Changing a nanobody against a Rikenellaceae riboflavin kinase

The starting design was a 123-residue nanobody modelled against riboflavin kinase from Rikenellaceae. All structures and binding effects here are model predictions, and experiments might show something different.

Target sequence: MVVEGTVTEGRRLGRELGFPTANIPVPDDFPAEDGVYEAWAETDDGARYRAMSNLGRNPSVGTTERRLETHLFGFDGTLYGRVLRVELGCRIRGERVFASLGELRAQIERDKRTILNLR

Starting nanobody: QVQLVETGGGLVQPGGSLRLSCTASGFTFSYNWMYWVRQAPGKGLEWLSEINGGGSSTSYADSVKGRFTISRDNAKNTLYLQMNSLQPDDTAVYFCAKDGGGPSLGMRLIIYWGQGTQVTVSS

The predicted pose of the binder on its target:
């Protein structure tokens, strides 16, 4: 399954934790369950990166807005305003809520380990 | 500037009921997930329930499922927790809580909560 779009700025928390994201809009009828996926990302200069993506919705009264948040492993730089092509693999988990930054950071590291072991 | 004020706690007998309220200010209430958490004496924070901005999606911890009901009134900027069939193990300070924003890689972090309201269930 492939999602392509123009990247918008990711959440501040991700940047501050060292896991910046490239966000692209997703059609509401895209045929995938919301959640965290292994992924491959291709930048508009043709480079290809192993990645971690979350397909999710914003909480809004009477509306749903889907987007794909993607973190490219080993990428250093900015994708804001560029076109990104993301190929989704296996779904590895659903959304989780944390009361501690330490637990949240540990989850990111577990997700990265899981994805890298899937090859 | 985020303010969350919990009310409605008190002393209740086992099997009793209480309704907690939380008045919110300093942010757009209807755009935000809201949460109830509690802290029993000598224990850490326990997540109990969450509700999305529109109120269409709710979730509960197994320990309270079927007994507690989360709801919200976006016109009044108020979050509610209806607690039924209360047991001594439900004794805790109850907090209304807000995360720091929407998901980041499928994760939300709770970073705001009020002063809490004490609930004591005692025979």
């Amino acid at each position: 399954m492939v999602v392509e779009g123009t990247v918008t700025e990711g959440r501040r928390l991700g940047r501050e934790l060292g896991f910046p994201t490239a966000n692209i809009p997703v059609p509401d009828d895209f045929p995938a369950e919301d959640g965290v996926y292994e992924a491959w990302a291709e930048t508009d200069d043709g480079a290809r990166y192993r990645a971690m993506s979350n397909l999710g919705r914003n909480p809004s009264v009477g509306t749903t807005e889907r987007r794909l948040e993607t973190h490219l492993f080993g990428f250093d730089g900015t994708l804001y305003g560029r076109v990104l092509r993301v190929e989704l693999g296996c779904r590895i988990r659903g959304e989780r809520v944390f009361a501690s930054l330490g637990e949240l950071r540990a989850q990111i590291e577990r997700d990265k380990r899981t994805i890298l072991n899937l090859r | 500037q985020v303010q969350l004020v919990e009310t409605g706690g008190g002393l209740v007998q086992p099997g009793g009921s209480l309704r907690l309220s939380c008045t919110a200010s300093g942010f757009t209430f209807s755009y935000n997930w809201m949460y109830w958490v509690r802290q029993a004496p000598g224990k850490g924070l326990e997540w109990l329930s969450e509700i999305n901005g529109g109120g269409s999606s709710t979730s509960y911890a197994d320990s309270v499922k079927g007994r507690f009901t989360i709801s919200r009134d976006n016109a009044k900027n108020t979050l509610y927790l209806q607690m039924n069939s209360l047991q001594p193990d439900d004794t805790a300070v109850y907090f209304c809580a807000k995360d720091g924003g929407g998901p980041s890689l499928g994760m939300r972090l709770i970073i705001y909560w009020g002063q809490g309201t004490q609930v004591t269930v005692s025979s």

Numbering runs sequentially along each chain, without an antibody scheme. The binder sat mainly on its CDR3 loop, whose Gly106, Arg108 and Ile110 made backbone hydrogen bonds with the target strand spanning Arg96 to Phe98. Binder Leu105 rested against target Thr21, Met52 and His71, while binder Met107 and Leu109 both reached target Phe98 and Leu104. From CDR1, Trp33 touched target Pro59 and Tyr35 touched target Val97. Each step started from the best design so far and was compared with it.

1. The change p.Ile110Leu underperformed in silico and was dropped. Binder Ile110 had lain against target Val97 and bonded to the backbone of target Phe98. Leucine only moves a side-chain branch, but the variant could not be placed reliably, so contacts did not explain the loss.

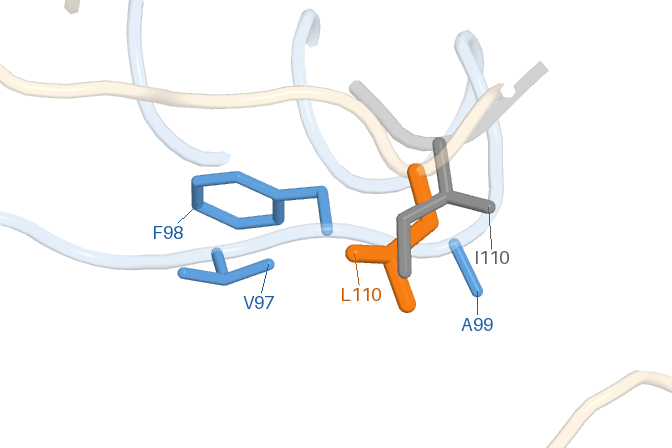
Binder p.Ile110Leu is shown with the old side chain gray, the new one orange, and target Val97, Phe98 and Ala99 blue. The close-ups each come from a single predicted structure, whose polar contacts are dashed; the text counts only contacts that most of the models share.

2. With p.Trp33Arg + p.Gly102Asp, predicted binding was stronger, and both were kept. Binder Gly102 had only grazed target Arg11, whereas aspartate hydrogen-bonded to the backbone of target Arg12 and Leu13, at a helix start where negative charge is generally welcome. Binder Arg33 found no stable contact to replace tryptophan's with target Pro59, and binder Pro103 left target Glu95. This step could not apportion the credit.

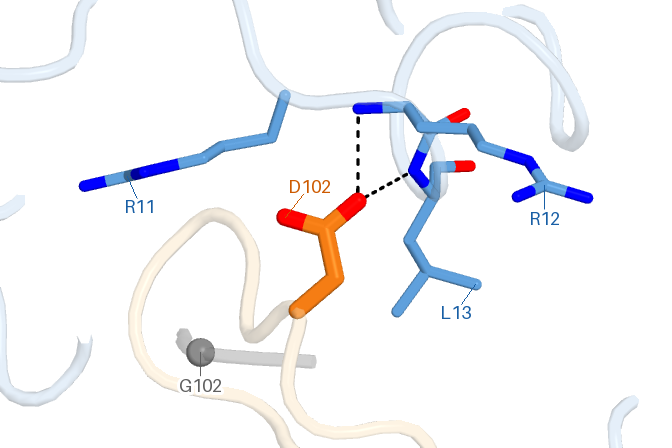
Binder p.Gly102Asp is shown with target Arg11, Arg12 and Leu13.

3. The change p.Ser104Leu was predicted to be advantageous and was carried forward. Binder Ser104 had touched target Arg11 and Leu13; leucine lay against target Leu13 and Gly14. A larger nonpolar side chain probably covered this helical surface better than a small hydroxyl group.

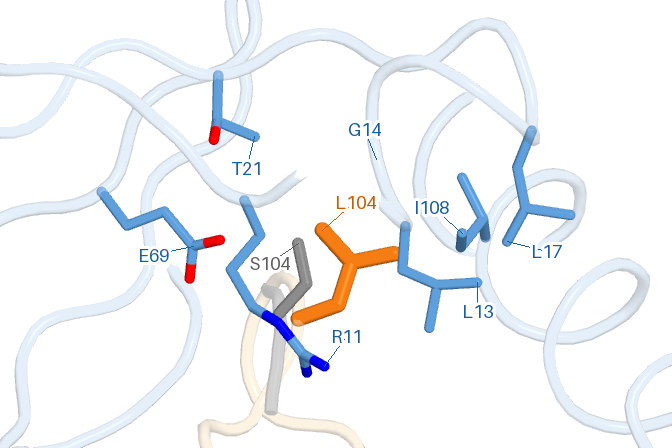
Binder p.Ser104Leu appears among target residues including Leu13, Gly14 and Leu17.

4. The change p.Met107Ala was predicted to be tolerated, with no clear gain, and was not adopted. Alanine kept methionine's contacts with target Phe98 and Leu104 but no longer reached target Gln107 or Ile108. Binder Leu104 and Leu105 now touched target Ile108 instead, which may have compensated.

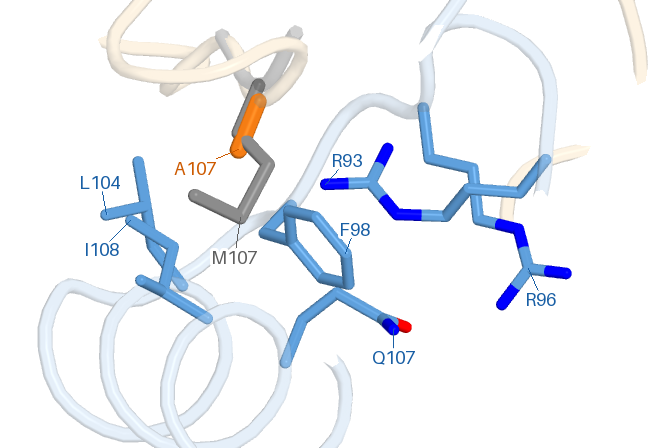
Binder p.Met107Ala is drawn with target residues including Phe98, Leu104, Gln107 and Ile108.

5. The combination p.Met107Ala + p.Arg108Ile + p.Ile110Leu + p.Ile111Val far outperformed the best design so far in silico, and all were kept. Binder Ile108 gave up arginine's salt bridge to target Glu95 but retained the backbone bonds and the packing against target Pro59, Glu95 and Val97. Binder Ala107 again reached less far than methionine, Leu110 preserved isoleucine's contacts, and Val111 had no lasting partner. Elsewhere, binder Arg33 engaged target Pro59 and binder Trp47 met target Val97. Since the changes at 107 and 110 had not helped singly, Ile108 was a plausible contributor, but it was not isolated.

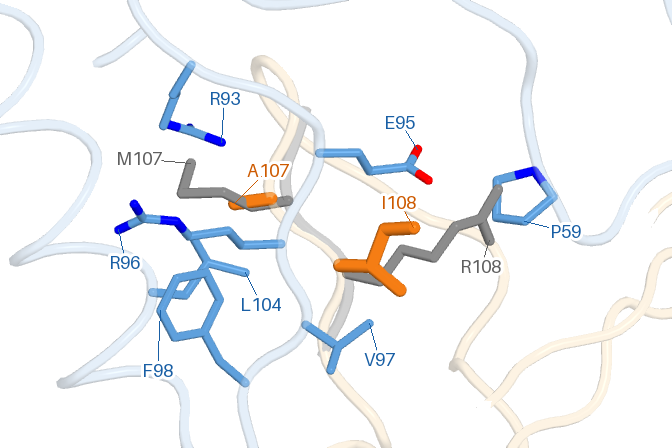
Binder p.Arg108Ile + p.Met107Ala is shown with target residues including Pro59, Glu95, Val97 and Phe98.

6. After p.Asp102Glu, predicted binding was weaker, so aspartate stayed. Binder Asp102 had formed a salt bridge with target Arg11 and a hydrogen bond to the backbone of target Leu13. Glutamate bonded to target Arg11 through its backbone and reached target Asn58 and Arg67. With charge unchanged, the extra length probably carried the carboxylate away from the helix start.

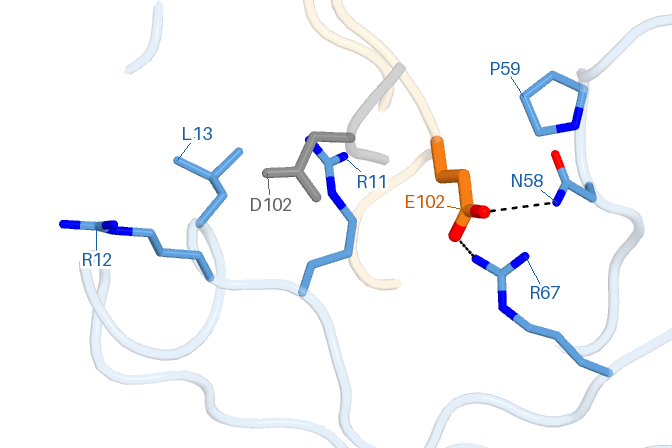
Binder p.Asp102Glu appears with target residues including Arg11, Leu13, Asn58 and Arg67.

7. The change p.Ile108Asp was predicted to be severely damaging and was discarded. The backbone bonds survived, but packing against target Pro59, Glu95 and Val97 vanished. Binder Arg33 also lost target Pro59 and a salt bridge it had by then formed with target Glu95. A carboxylate probably suited this partly nonpolar, partly acidic patch poorly.

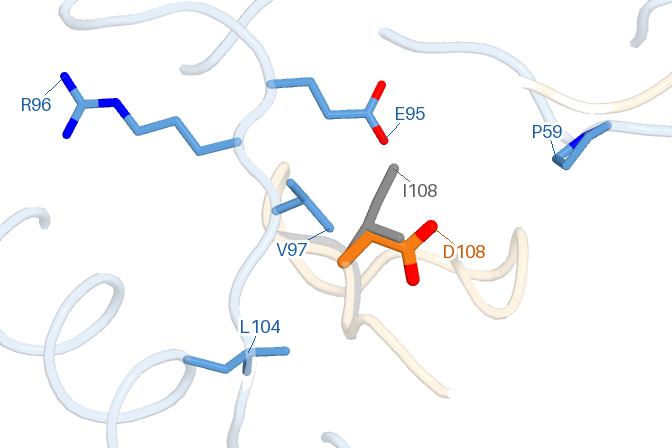
Binder p.Ile108Asp is drawn with target residues including Pro59, Glu95 and Val97.

8. The p.Leu105Tyr variant underperformed in silico, and leucine remained. Tyrosine kept leucine's contacts and added hydrogen bonds to the backbone of target Phe19, Pro20 and His71. However, binder Asp102 lost its hold on target Leu13, suggesting that accommodating the ring disturbed the loop.

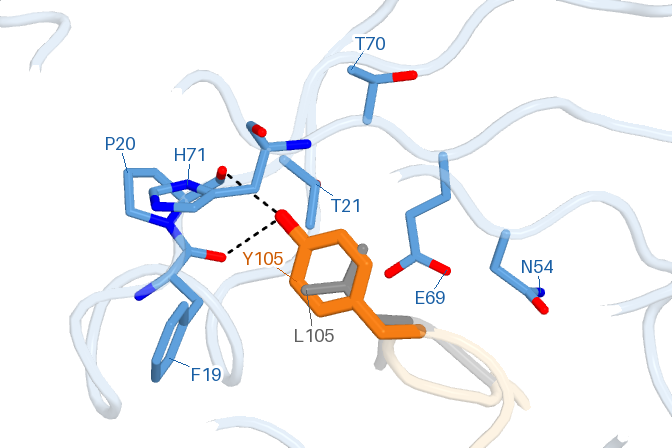
Binder p.Leu105Tyr appears among target residues including Phe19, Pro20, Thr21 and His71.

9. With p.Leu110Val, predicted binding was much weaker, and the change was dropped. Valine preserved the backbone bond to target Phe98 but lost the packing against target Val97 that both isoleucine and leucine had supplied. It was probably too short. Several distant contacts also disappeared, including the bond from binder Asp99 to target Ser60.

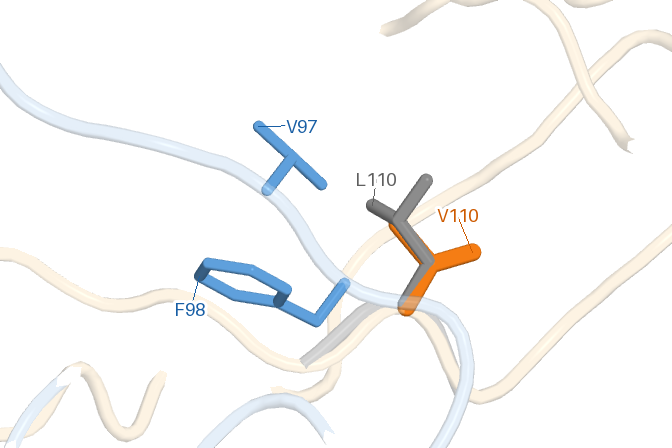
Binder p.Leu110Val is shown beside target Val97 and Phe98.

10. The change p.Leu109Ser was predicted to be highly damaging and was set aside. Binder Leu109 had rested on target Ser100 and Leu101. Serine hydrogen-bonded to their backbone and touched target Leu101 and Leu104, but these contacts apparently could not replace leucine's nonpolar bulk. Binder Trp47 also left target Val97.

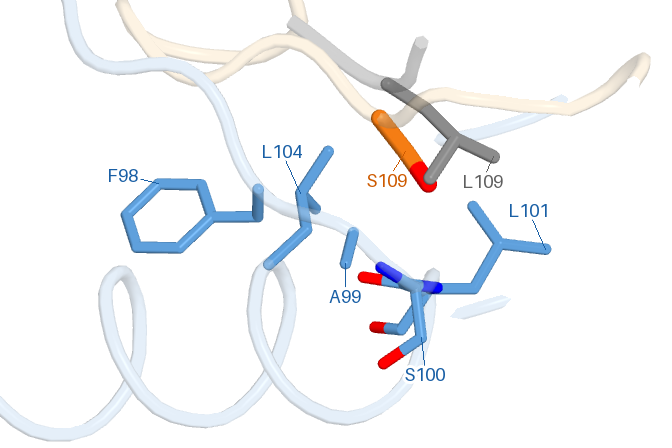
Binder p.Leu109Ser is drawn with target residues including Ser100, Leu101 and Leu104.

11. The pair p.Arg33His + p.Leu110Phe underperformed badly in silico, and neither was kept. Binder Arg33 had engaged target Pro59 and Glu95, and binder Leu110 had covered target Val97. Lost charge or a crowding ring could have mattered, but without a dependable model of the complex, both remained guesses.

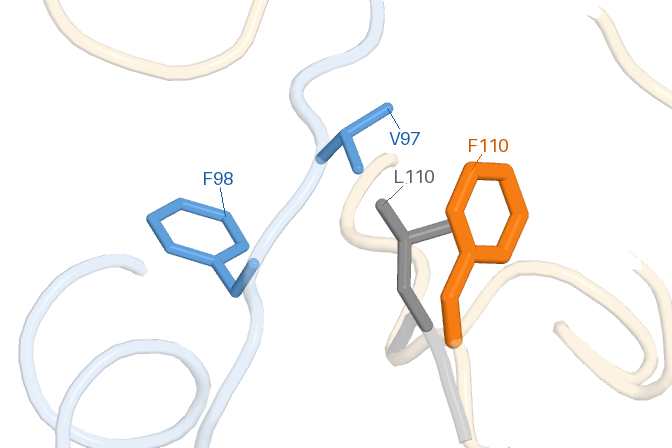
Binder p.Leu110Phe appears beside target Val97 and Phe98.

12. With p.Asn32Ser + p.Arg33Ile + p.Asp99Leu + p.Leu104Ser, predicted binding was far weaker, and the set was rejected. Binder Asn32 and Asp99 had hydrogen-bonded to target Ser60, binder Arg33 had paired with target Glu95, and binder Leu104 had touched target Leu13, Gly14 and Ile108. The variant's placement was uncertain, and no single change could be blamed.

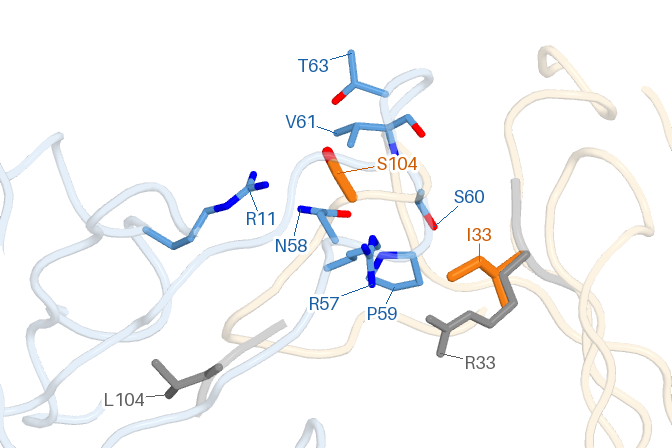
Binder p.Leu104Ser + p.Arg33Ile is laid onto the earlier design's pose, with target residues including Arg11, Pro59 and Ser60.

13. In CDR2, p.Glu50Trp was predicted to be advantageous and was retained. Binder Glu50 had sat near the likewise negative target Glu95, which tryptophan only brushed. Relief of repulsion therefore seemed likelier than a gain from ring packing. Meanwhile, binder Tyr31 gained a backbone bond to target Val61, and binder Arg33 lost its own to target Pro59.

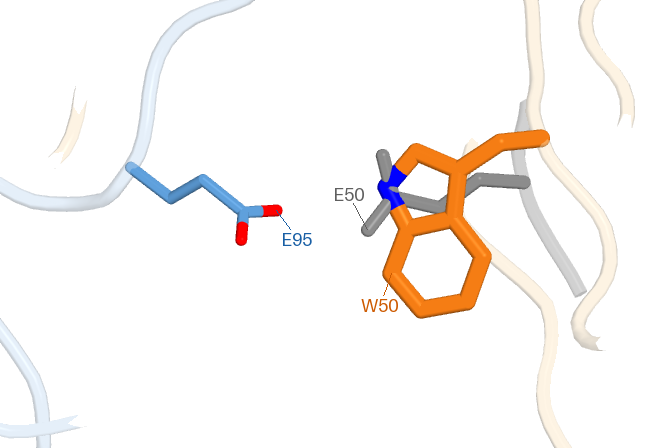
Binder p.Glu50Trp is shown with target Glu95.

14. Together, p.Gly101Met + p.Ile108Leu were predicted to be very damaging and were dropped. Binder Gly101 had skimmed target Asn58, and methionine only skimmed target Arg11 and Ser60. Binder Leu108 kept the backbone bonds and target Val97 but lost target Pro59 and Glu95, while binder Asp102 lost its bond to target Leu13. Either change could have been responsible.

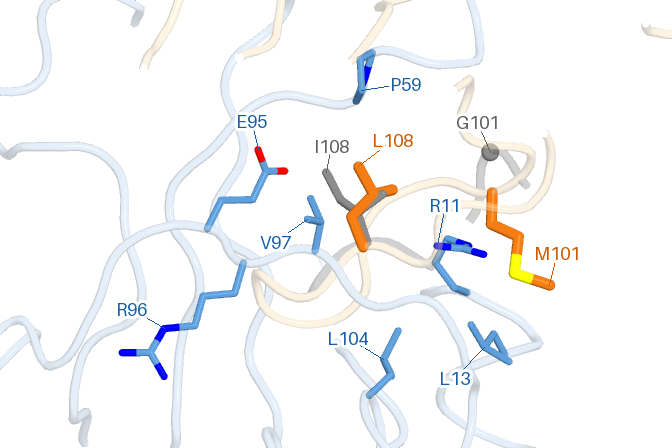
Binder p.Ile108Leu + p.Gly101Met appears with target residues including Arg11, Pro59, Glu95 and Val97.

15. The pair p.Arg33Trp + p.Ala107Leu underperformed by a wide margin in silico and was discarded. Binder Trp33 still touched target Pro59 but lacked the salt bridge to target Glu95. Binder Leu107 added target Arg93, Gln107 and Ile108 to alanine's contacts, yet binder Gly106 lost its bond to target Arg93 and binder Leu105 left target His71. The branched side chain may have displaced the loop where flexible methionine had fitted.

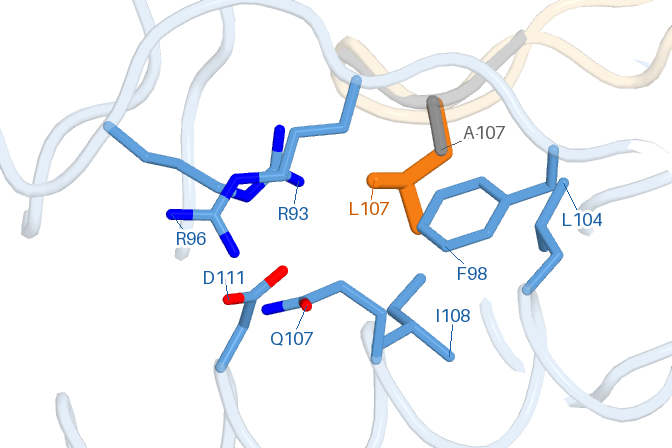
Binder p.Ala107Leu is drawn with target residues including Arg93, Phe98, Gln107 and Ile108.

16. With p.Arg33Trp alone, predicted binding was weaker, so arginine stayed. Contact with target Pro59 again survived while the salt bridge to target Glu95 disappeared, supporting a role for the positive charge. The loss was smaller than in step 15, implying that binder Leu107 had added a cost there.

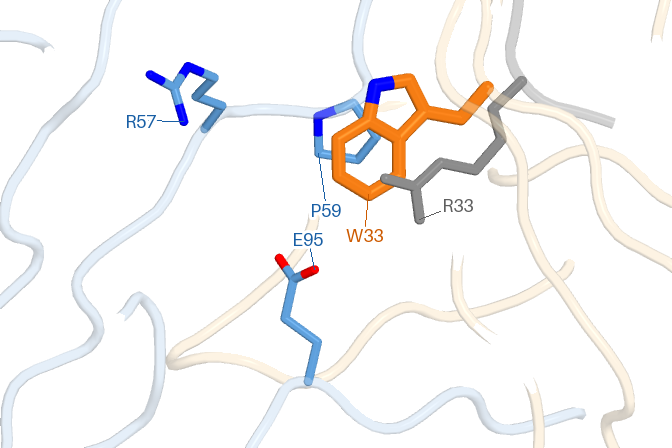
Binder p.Arg33Trp is shown with target Arg57, Pro59 and Glu95.

17. The change p.Gly106Asp was predicted to be damaging and was not kept. Aspartate retained glycine's backbone bonds to target Arg93 and Arg96 and added contacts with target Asn54 and Glu95. Its negative charge beside that glutamate probably outweighed these gains, and binder Leu105 also lost target His71.

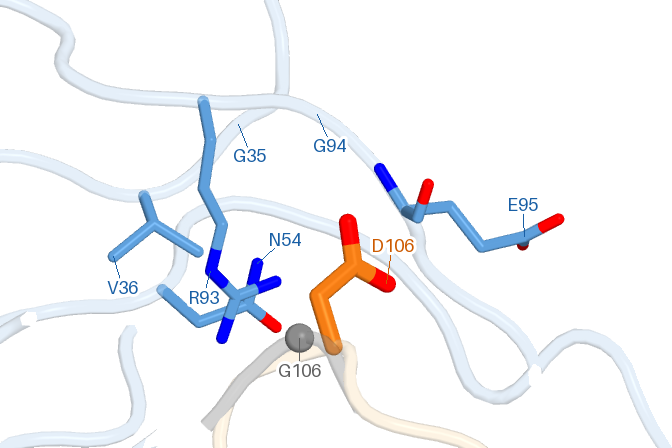
Binder p.Gly106Asp appears with target residues including Asn54, Arg93 and Glu95.

The best design overall came from step 13 and carried p.Trp33Arg + p.Glu50Trp + p.Gly102Asp + p.Ser104Leu + p.Met107Ala + p.Arg108Ile + p.Ile110Leu + p.Ile111Val. It far outperformed the starting design in silico, and its interface was predicted with confidence.

Final nanobody: QVQLVETGGGLVQPGGSLRLSCTASGFTFSYNRMYWVRQAPGKGLEWLSWINGGGSSTSYADSVKGRFTISRDNAKNTLYLQMNSLQPDDTAVYFCAKDGGDPLLGAILLVYWGQGTQVTVSS

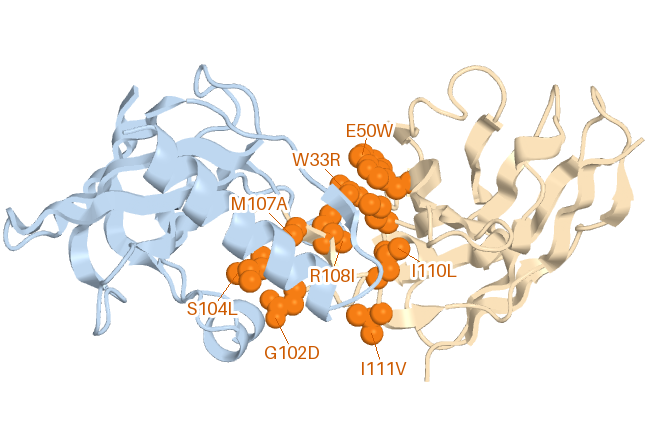
The whole final complex shows the target in pale blue, the binder in pale orange, and side chains differing from the start as orange spheres.

For this target, the predictions favored a CDR3 whose backbone at 106, 108 and 110 paired with target Arg96 and Phe98, supported by closely fitted nonpolar side chains. On the binder, these were Leu104 against the helix at target Leu13, Leu105 against target Met52 and His71, Ile108 and Leu110 against target Val97, and Leu109 against target Leu101. Context mattered, since binder Leu110 had underperformed when introduced alone. Glycine suited binder position 106, and alanine sufficed at 107.

Around that core, the predictions favored the short acid of binder Asp102 at the target's helix start, and a positive Arg33 and uncharged position 50 on the binder near target Glu95. They disfavored acids at binder positions 50, 106 and 108, smaller side chains at 109 and 110, tyrosine at 105, and probably leucine at 107. Extra contacts often failed to improve predicted binding when established ones were lost elsewhere in the loop.